The target was the antitoxin component of a toxin-antitoxin system.

Target sequence: MNDIVINKIQSIQRCIERARQEYRSDPDGFAVNHTLQDAAVLNVLRACEQAIDLANHVIHTYKMGIPTASTESFDLLLAKHVIDVALSEKLKQMVHFRNIVIHQYQRMDIEIVTSVIVSGLDDLVQFGDRVKEFIGER

Starting nanobody, numbered sequentially along the chain: QVQLVESGGGLVQPGGSLRLSCAASGFTVSYYLMIWVRQAPGKGPEWIAYIFNDAAFNRDDSTKGRFTISRDNAKNTLYLQMTSLKPEDTALYYCARYDFEENSPAYRGPGTQVTVSS

Co-folded model of the target and the binder:
Amino acid sequence: MNDIVINKIQSIQRCIERARQEYRSDPDGFAVNHTLQDAAVLNVLRACEQAIDLANHVIHTYKMGIPTASTESFDLLLAKHVIDVALSEKLKQMVHFRNIVIHQYQRMDIEIVTSVIVSGLDDLVQFGDRVKEFIGER
Amino acid sequence: QVQLVESGGGLVQPGGSLRLSCAASGFTVSYYLMIWVRQAPGKGPEWIAYIFNDAAFNRDDSTKGRFTISRDNAKNTLYLQMTSLKPEDTALYYCARYDFEENSPAYRGPGTQVTVSS
């Protein structure tokens, strides 16, 4: 049970580290370097997908309900006190970001993409921590 | 209901300082990417600065180093600290909440006027 959760948390952390590394390799040139942008955004996308998978794994394992959308998964986790309201709302914003990125991230303002990479990924780290705390209290 | 109300504008001499405030109600500012925007007469809107979680970003080179965005979570209020003001900073200043679902600054306030003249 905990091996699956730990593996998903580690995958989130690896994707976040990769996204940050791509940005930090050339912060001044990031806005014009499409190779760095593509690599960073891909890893943000993967981190978001793993966070959704982690949420759904916990919901299934602890029988918290049946979500009809990825944002509803976080509502179920909030109702069971895995996460608080602040984190639930922030994670829903990250899911909306992921939904835009899947279609066409190049139509997003690059400053908004950069802000997600620099500071938005902390919400995913916090989510992993809350899940680890929750299962530790089993 | 989401509301944003700016204050702190006014007339100031070149080289002066102002602190703009943006009081939010109906939502918690720390949960969202928040933006300061200005619009001078006859010009389009300029996105000046953003704050997301605890990281602040400056978009506009002309205000970089002079304007600082910040947030007070206890007061649910966004700030723009302005220093070394120049006549070209004369504009209507407003705050906005960026919504990823809309991919846009979906909510804005009515703004506060800043006028820089001798």

Every structure, gain, loss and tie described here was computed rather than measured.

The first mutant carried N103L in the nanobody's CDR3, where the asparagine lay against the target's I100. It was predicted to bind far worse than the starting design, which remained the reference. The leucine reached both I100 and M108 on the target, and the binder's E101 gained a hydrogen bond to target H96. These added contacts did not explain the loss.

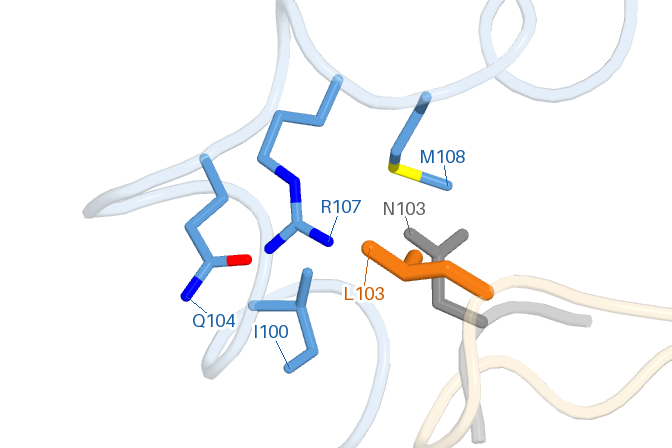
N103L beside target I100, Q104, R107 and M108, with the old side chain in gray, the new one in orange and the target's residues in blue. Dashes in these pictures mark polar contacts in a single prediction; the text follows the consensus of the predictions, so the two can differ.

Y98F removed the hydroxyl from a CDR3 tyrosine that rested on the target's I112. The modelled interface improved, and this mutant became the reference. The ring stayed on I112, while the binder's Y32 picked up a hydrogen bond to target E89. A wholly nonpolar ring probably suited the neighboring isoleucine better, since burying a hydroxyl is costly unless it finds a partner.

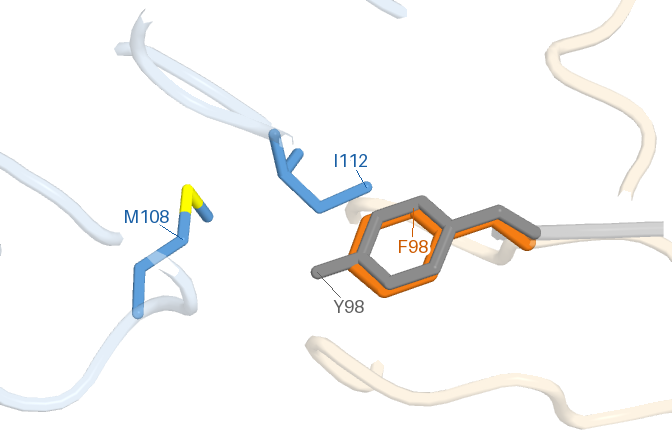
Y98F with the target's M108 and I112.

In CDR1, Y32V put a small, branched side chain in place of the tyrosine that bonded to target E89 and leaned on Q93. The mutant ranked worse than the reference. Valine kept the Q93 contact but could not bond to E89, and several CDR2 contacts rearranged, with the binder's N53 losing a hydrogen bond to target K90. Valine may have been too small to fill the space left by the ring.

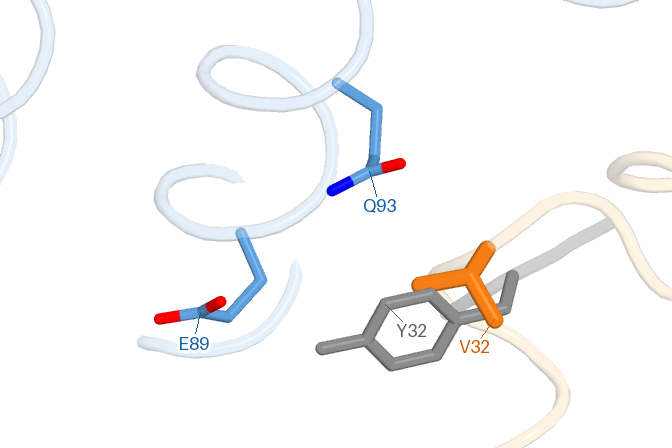
Y32V shown against target E89 and Q93.

Y32N replaced the same tyrosine, beside target E89 and Q93, with a short polar amide. Its predicted effect was negative, so tyrosine stayed. The asparagine only grazed Q93 and made no bond to E89. With a small nonpolar residue and a small polar one both falling short, size and shape seemed to matter more here than polarity.

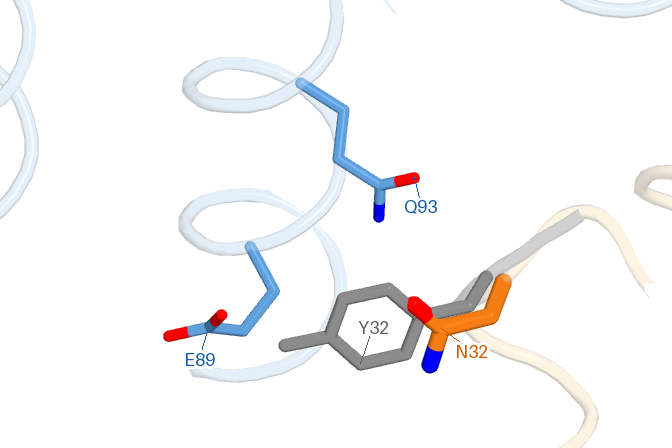
Y32N near the target's E89 and Q93.

The CDR2 edit R59Y exchanged an arginine that formed a salt bridge with target D109 and touched E111. The ranking stayed about the same, and the edit was not kept. Tyrosine lay against both acidic residues without the salt bridge. Its broad ring may have made up for the missing charge pair, or that pair may have contributed little.

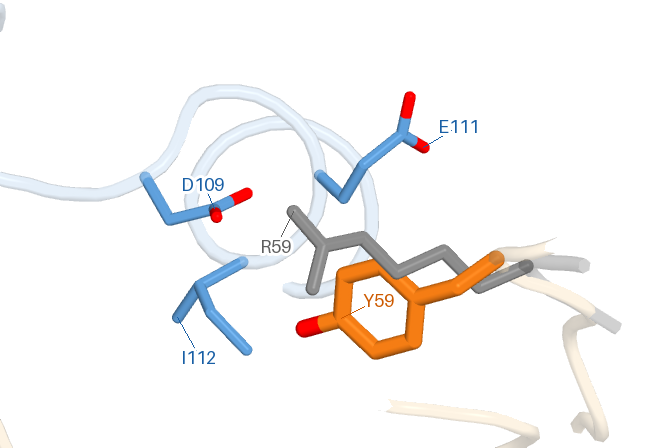
R59Y alongside target D109, E111 and I112.

F100Y added a hydroxyl to the CDR3 phenylalanine that sat among the target's Q93, H96, F97, M108, I112 and V116. In silico, it underperformed the reference by a wide margin. The nanobody shifted on the target, and the tyrosine retained only H96. This largely hydrophobic pocket probably offered the hydroxyl neither enough room nor a suitable hydrogen-bonding partner.

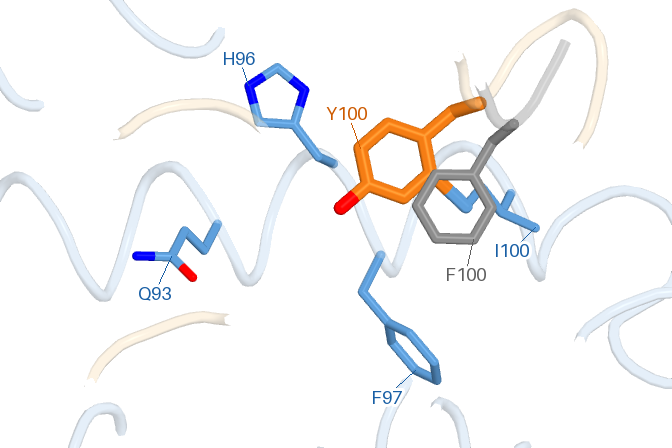
F100Y with target Q93, H96, F97 and I100, the old binder superimposed on the new pose.

The double mutant L33V/E101L shortened a CDR1 leucine that touched target I112 and removed the charge from a CDR3 glutamate beside target H96. The modelled interface deteriorated sharply, and neither edit was carried forward. The new leucine still met H96, but the valine only skimmed target I112 and S115. In CDR2, F52 lost its contact with target V116, and N53 its hydrogen bond to target D123. Reduced reach at position 33 was a plausible cause, although the effects of the two edits could not be separated.

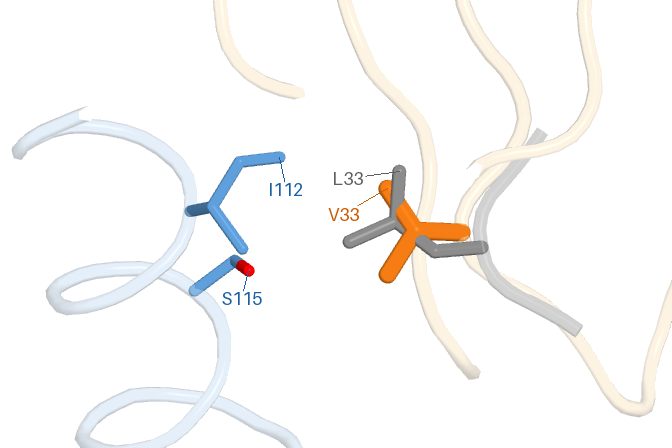
The L33V edit next to target I112 and S115.

Y50F changed a CDR2 tyrosine that lay against target E111 and S115 and hydrogen-bonded to both the side chain and backbone of E111. This mutant was predicted to bind better and took over as the reference. Phenylalanine gave up those bonds, kept both neighbors and added target I112. Without a hydroxyl to satisfy, the ring may have settled closer to the hydrophobic surface. Hydrogen bonds at an interface replace bonds to water, so their net value can be small.

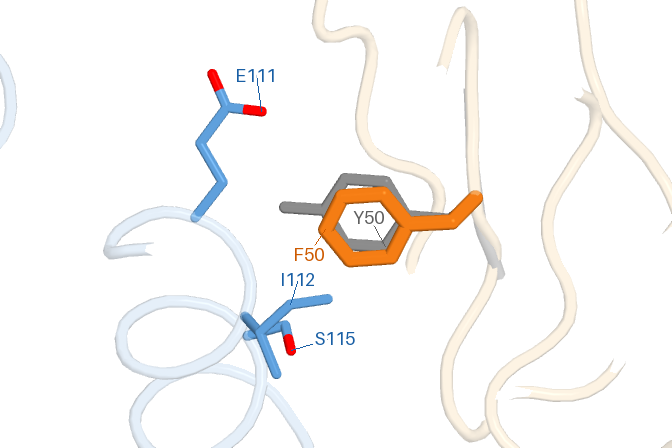
Y50F among the target's E111, I112 and S115.

E101A/P105L combined two CDR3 edits, one at the glutamate touching target H96 and one at a proline with no lasting target contact. The pair outperformed the reference in silico, and both edits were carried forward. Alanine still touched H96, the leucine found no stable partner on the target, and the binder's F98 gained a contact with target M108. Trimming the glutamate or releasing the proline's backbone constraint might have let the loop sit better, but neither edit could be credited alone.

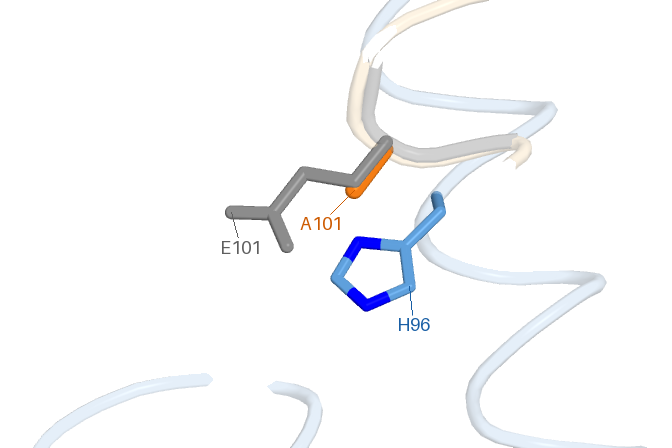
The E101A edit beside target H96.

A101W then placed a large aromatic side chain where that alanine met target H96. It ranked worse, leaving the reference unchanged. Tryptophan contacted H96 too, but gained no other partner. Its bulk may have been awkward for the loop to accommodate while offering little in return.

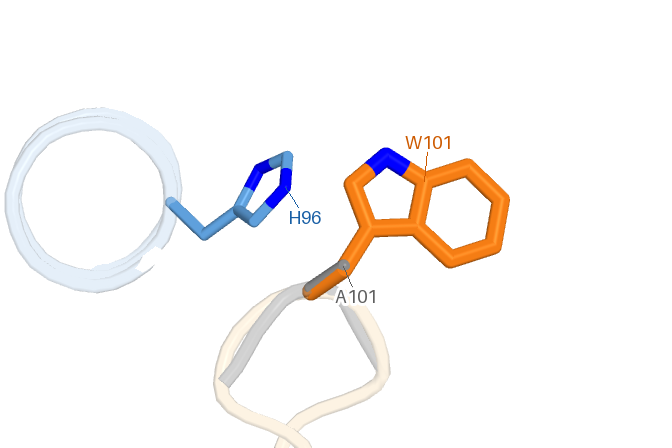
A101W with the target's H96.

F98A removed the CDR3 ring that rested against target M108 and I112. The predicted effect was strongly negative. The binder moved to a different pose, with the alanine only brushing target I100. Framework residue W47 gained contacts, but the binder's L33 came off target I112, F52 came off target S115, and Y31 lost its backbone hydrogen bond to target Q93. The ring at 98 appeared to help seat the whole nanobody.

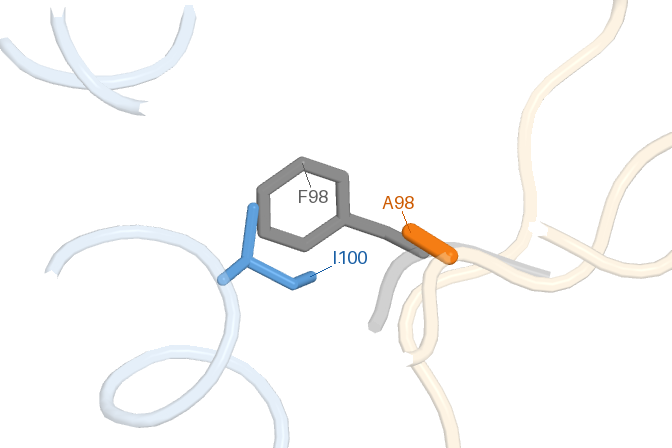
F98A near target I100, with the old binder overlaid on the new pose.

F50Y put the hydroxyl back on the CDR2 ring that touched target E111, I112 and S115. The mutant was predicted to bind worse, and phenylalanine was retained. Tyrosine kept only the E111 contact. This agreed with the earlier edit in the opposite direction and suggested again that the hydroxyl held the ring away from I112.

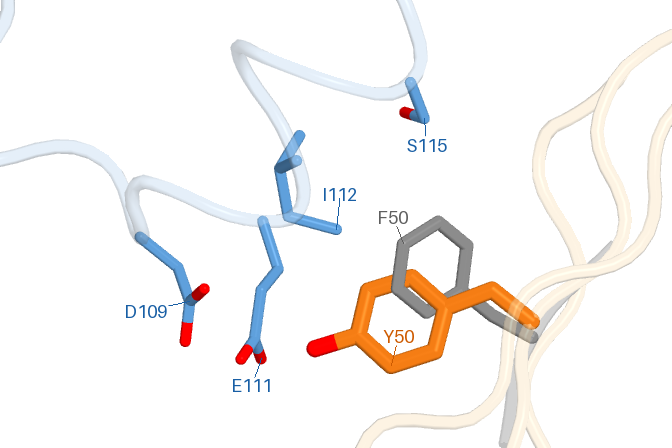
F50Y with target D109, E111, I112 and S115.

F100L swapped aromatic for aliphatic at the CDR3 position surrounded by target Q93, H96, F97, M108, I112 and V116. It ranked far worse than the reference. Leucine touched only Q93, and the losses elsewhere included the salt bridge from binder R59 to target D109. Taken with F100Y, this implied that the pocket needed both the nonpolar character and the flat shape of phenylalanine.

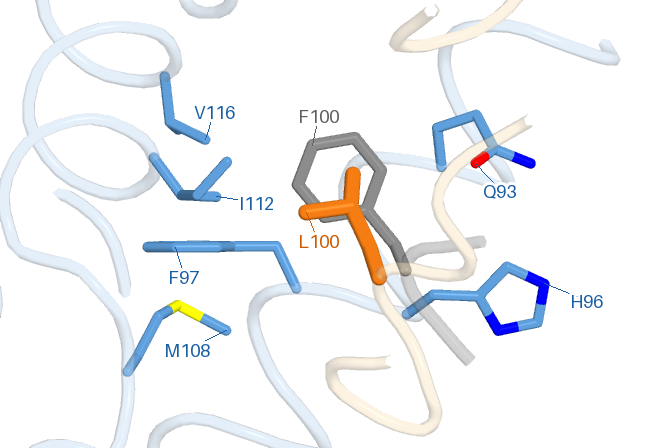
F100L shown with the target's Q93, H96, F97, M108, I112 and V116.

Y31W enlarged a CDR1 residue whose ring lay on target A86 and E89 and whose backbone bonded to Q93. Predicted binding was essentially unchanged, and the reference kept its tyrosine. Tryptophan preserved those interactions and also reached target V85. The site seemed to have room for a larger ring without rewarding it, and the backbone bond was available to either residue.

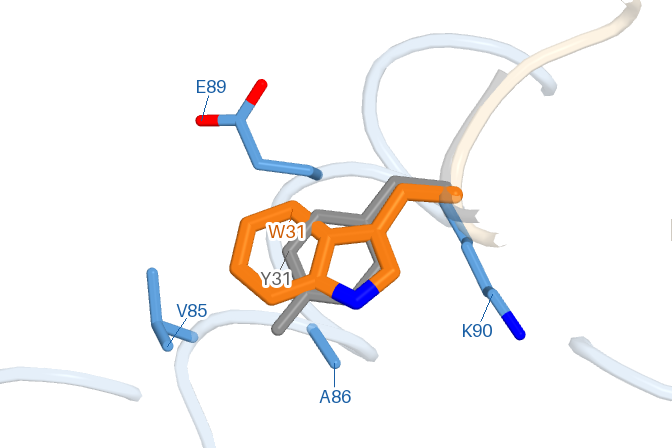
Y31W beside target V85, A86, E89 and K90.

With L33N, the CDR1 leucine against target I112 became a polar residue of similar size. This mutant heavily underperformed the reference in silico. Asparagine hydrogen-bonded to target S115 but left I112. Despite some new bonds elsewhere, the binder's W47 also lost I112, and its F52 lost target V116. The polar contacts apparently could not replace leucine's hydrophobic fit, a reading consistent with the double mutant that contained L33V.

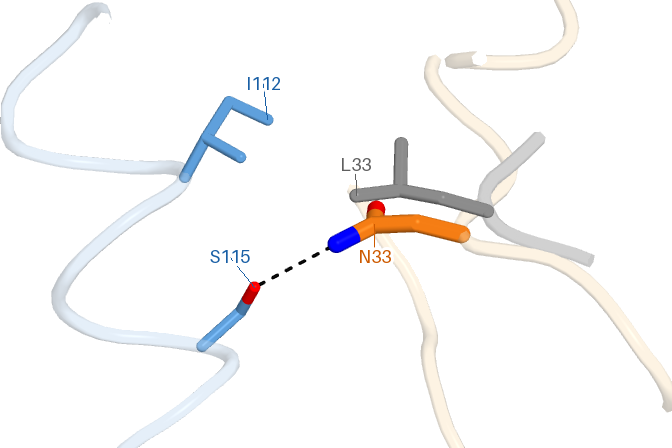
L33N near the target's I112 and S115.

A55Y introduced a ring at a CDR2 alanine that made only glancing contact with target S119. The predicted effect was neutral, so the edit was left out. Tyrosine settled on target S115 and V118, while the binder's F57 left those same residues for target E111 and its F52 lost target G120. One ring seemed simply to have taken another's place, with little net gain.

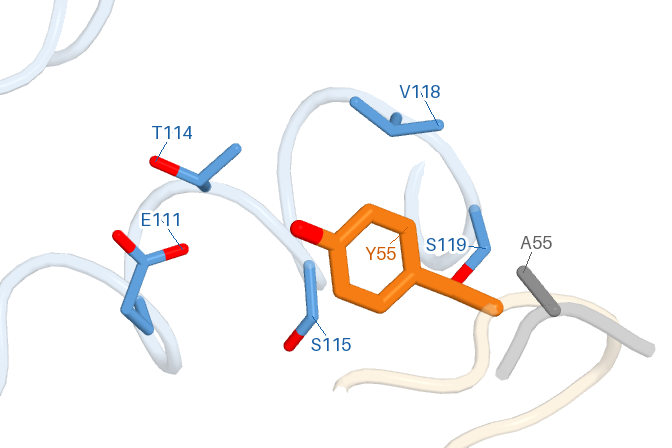
A55Y alongside target E111, T114, S115, V118 and S119.

Y32F took the hydroxyl off the CDR1 tyrosine that bonded to target E89 and rested on Q93. It ranked about level with the reference and was not adopted. Phenylalanine lost the hydrogen bond and kept the Q93 contact. Since valine and asparagine had both ranked worse here, the ring was probably the useful part of the tyrosine.

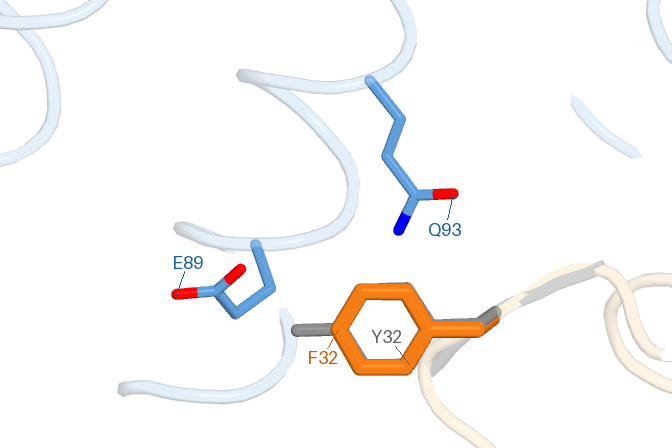
Y32F with the target's E89 and Q93.

The best design overall was Y50F/Y98F/E101A/P105L. It ranked far better than the starting nanobody, and its interface was predicted with confidence.

Final sequence: QVQLVESGGGLVQPGGSLRLSCAASGFTVSYYLMIWVRQAPGKGPEWIAFIFNDAAFNRDDSTKGRFTISRDNAKNTLYLQMTSLKPEDTALYYCARFDFAENSLAYRGPGTQVTVSS

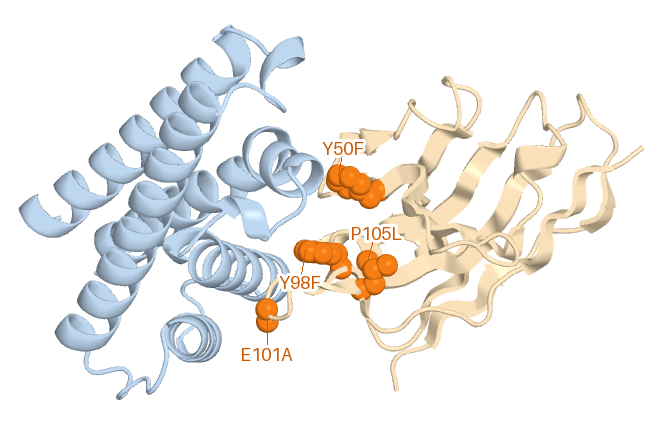
The whole final complex, with the target in pale blue, the binder in pale orange and the side chains that differ from the start as orange spheres.

The predictions favored a binder that covered the target's hydrophobic surface around M108, I112 and V116 with well-fitting nonpolar side chains. That meant phenylalanine at binder position 100, reaching also to target H96 and F97, more phenylalanines at 98 and 50, and leucine at 33. Around this core, they favored an aromatic ring at 32 and asparagine over leucine at 103, where the final model showed a hydrogen bond to the backbone of target R107. Alanine at 101 was preferred in combination with leucine at 105. The binder's W47, F52, N53 and F57 also contacted the target but were never varied, while the edits at 31, 55 and 59 made little difference.

The changes to avoid, by these predictions, were hydroxyls on the core rings, smaller side chains at 32, 98 or 100, a polar residue at 33 and tryptophan at 101. An extra contact or hydrogen bond was a poor guide to improvement, and a close fit over the hydrophobic patch was a better one.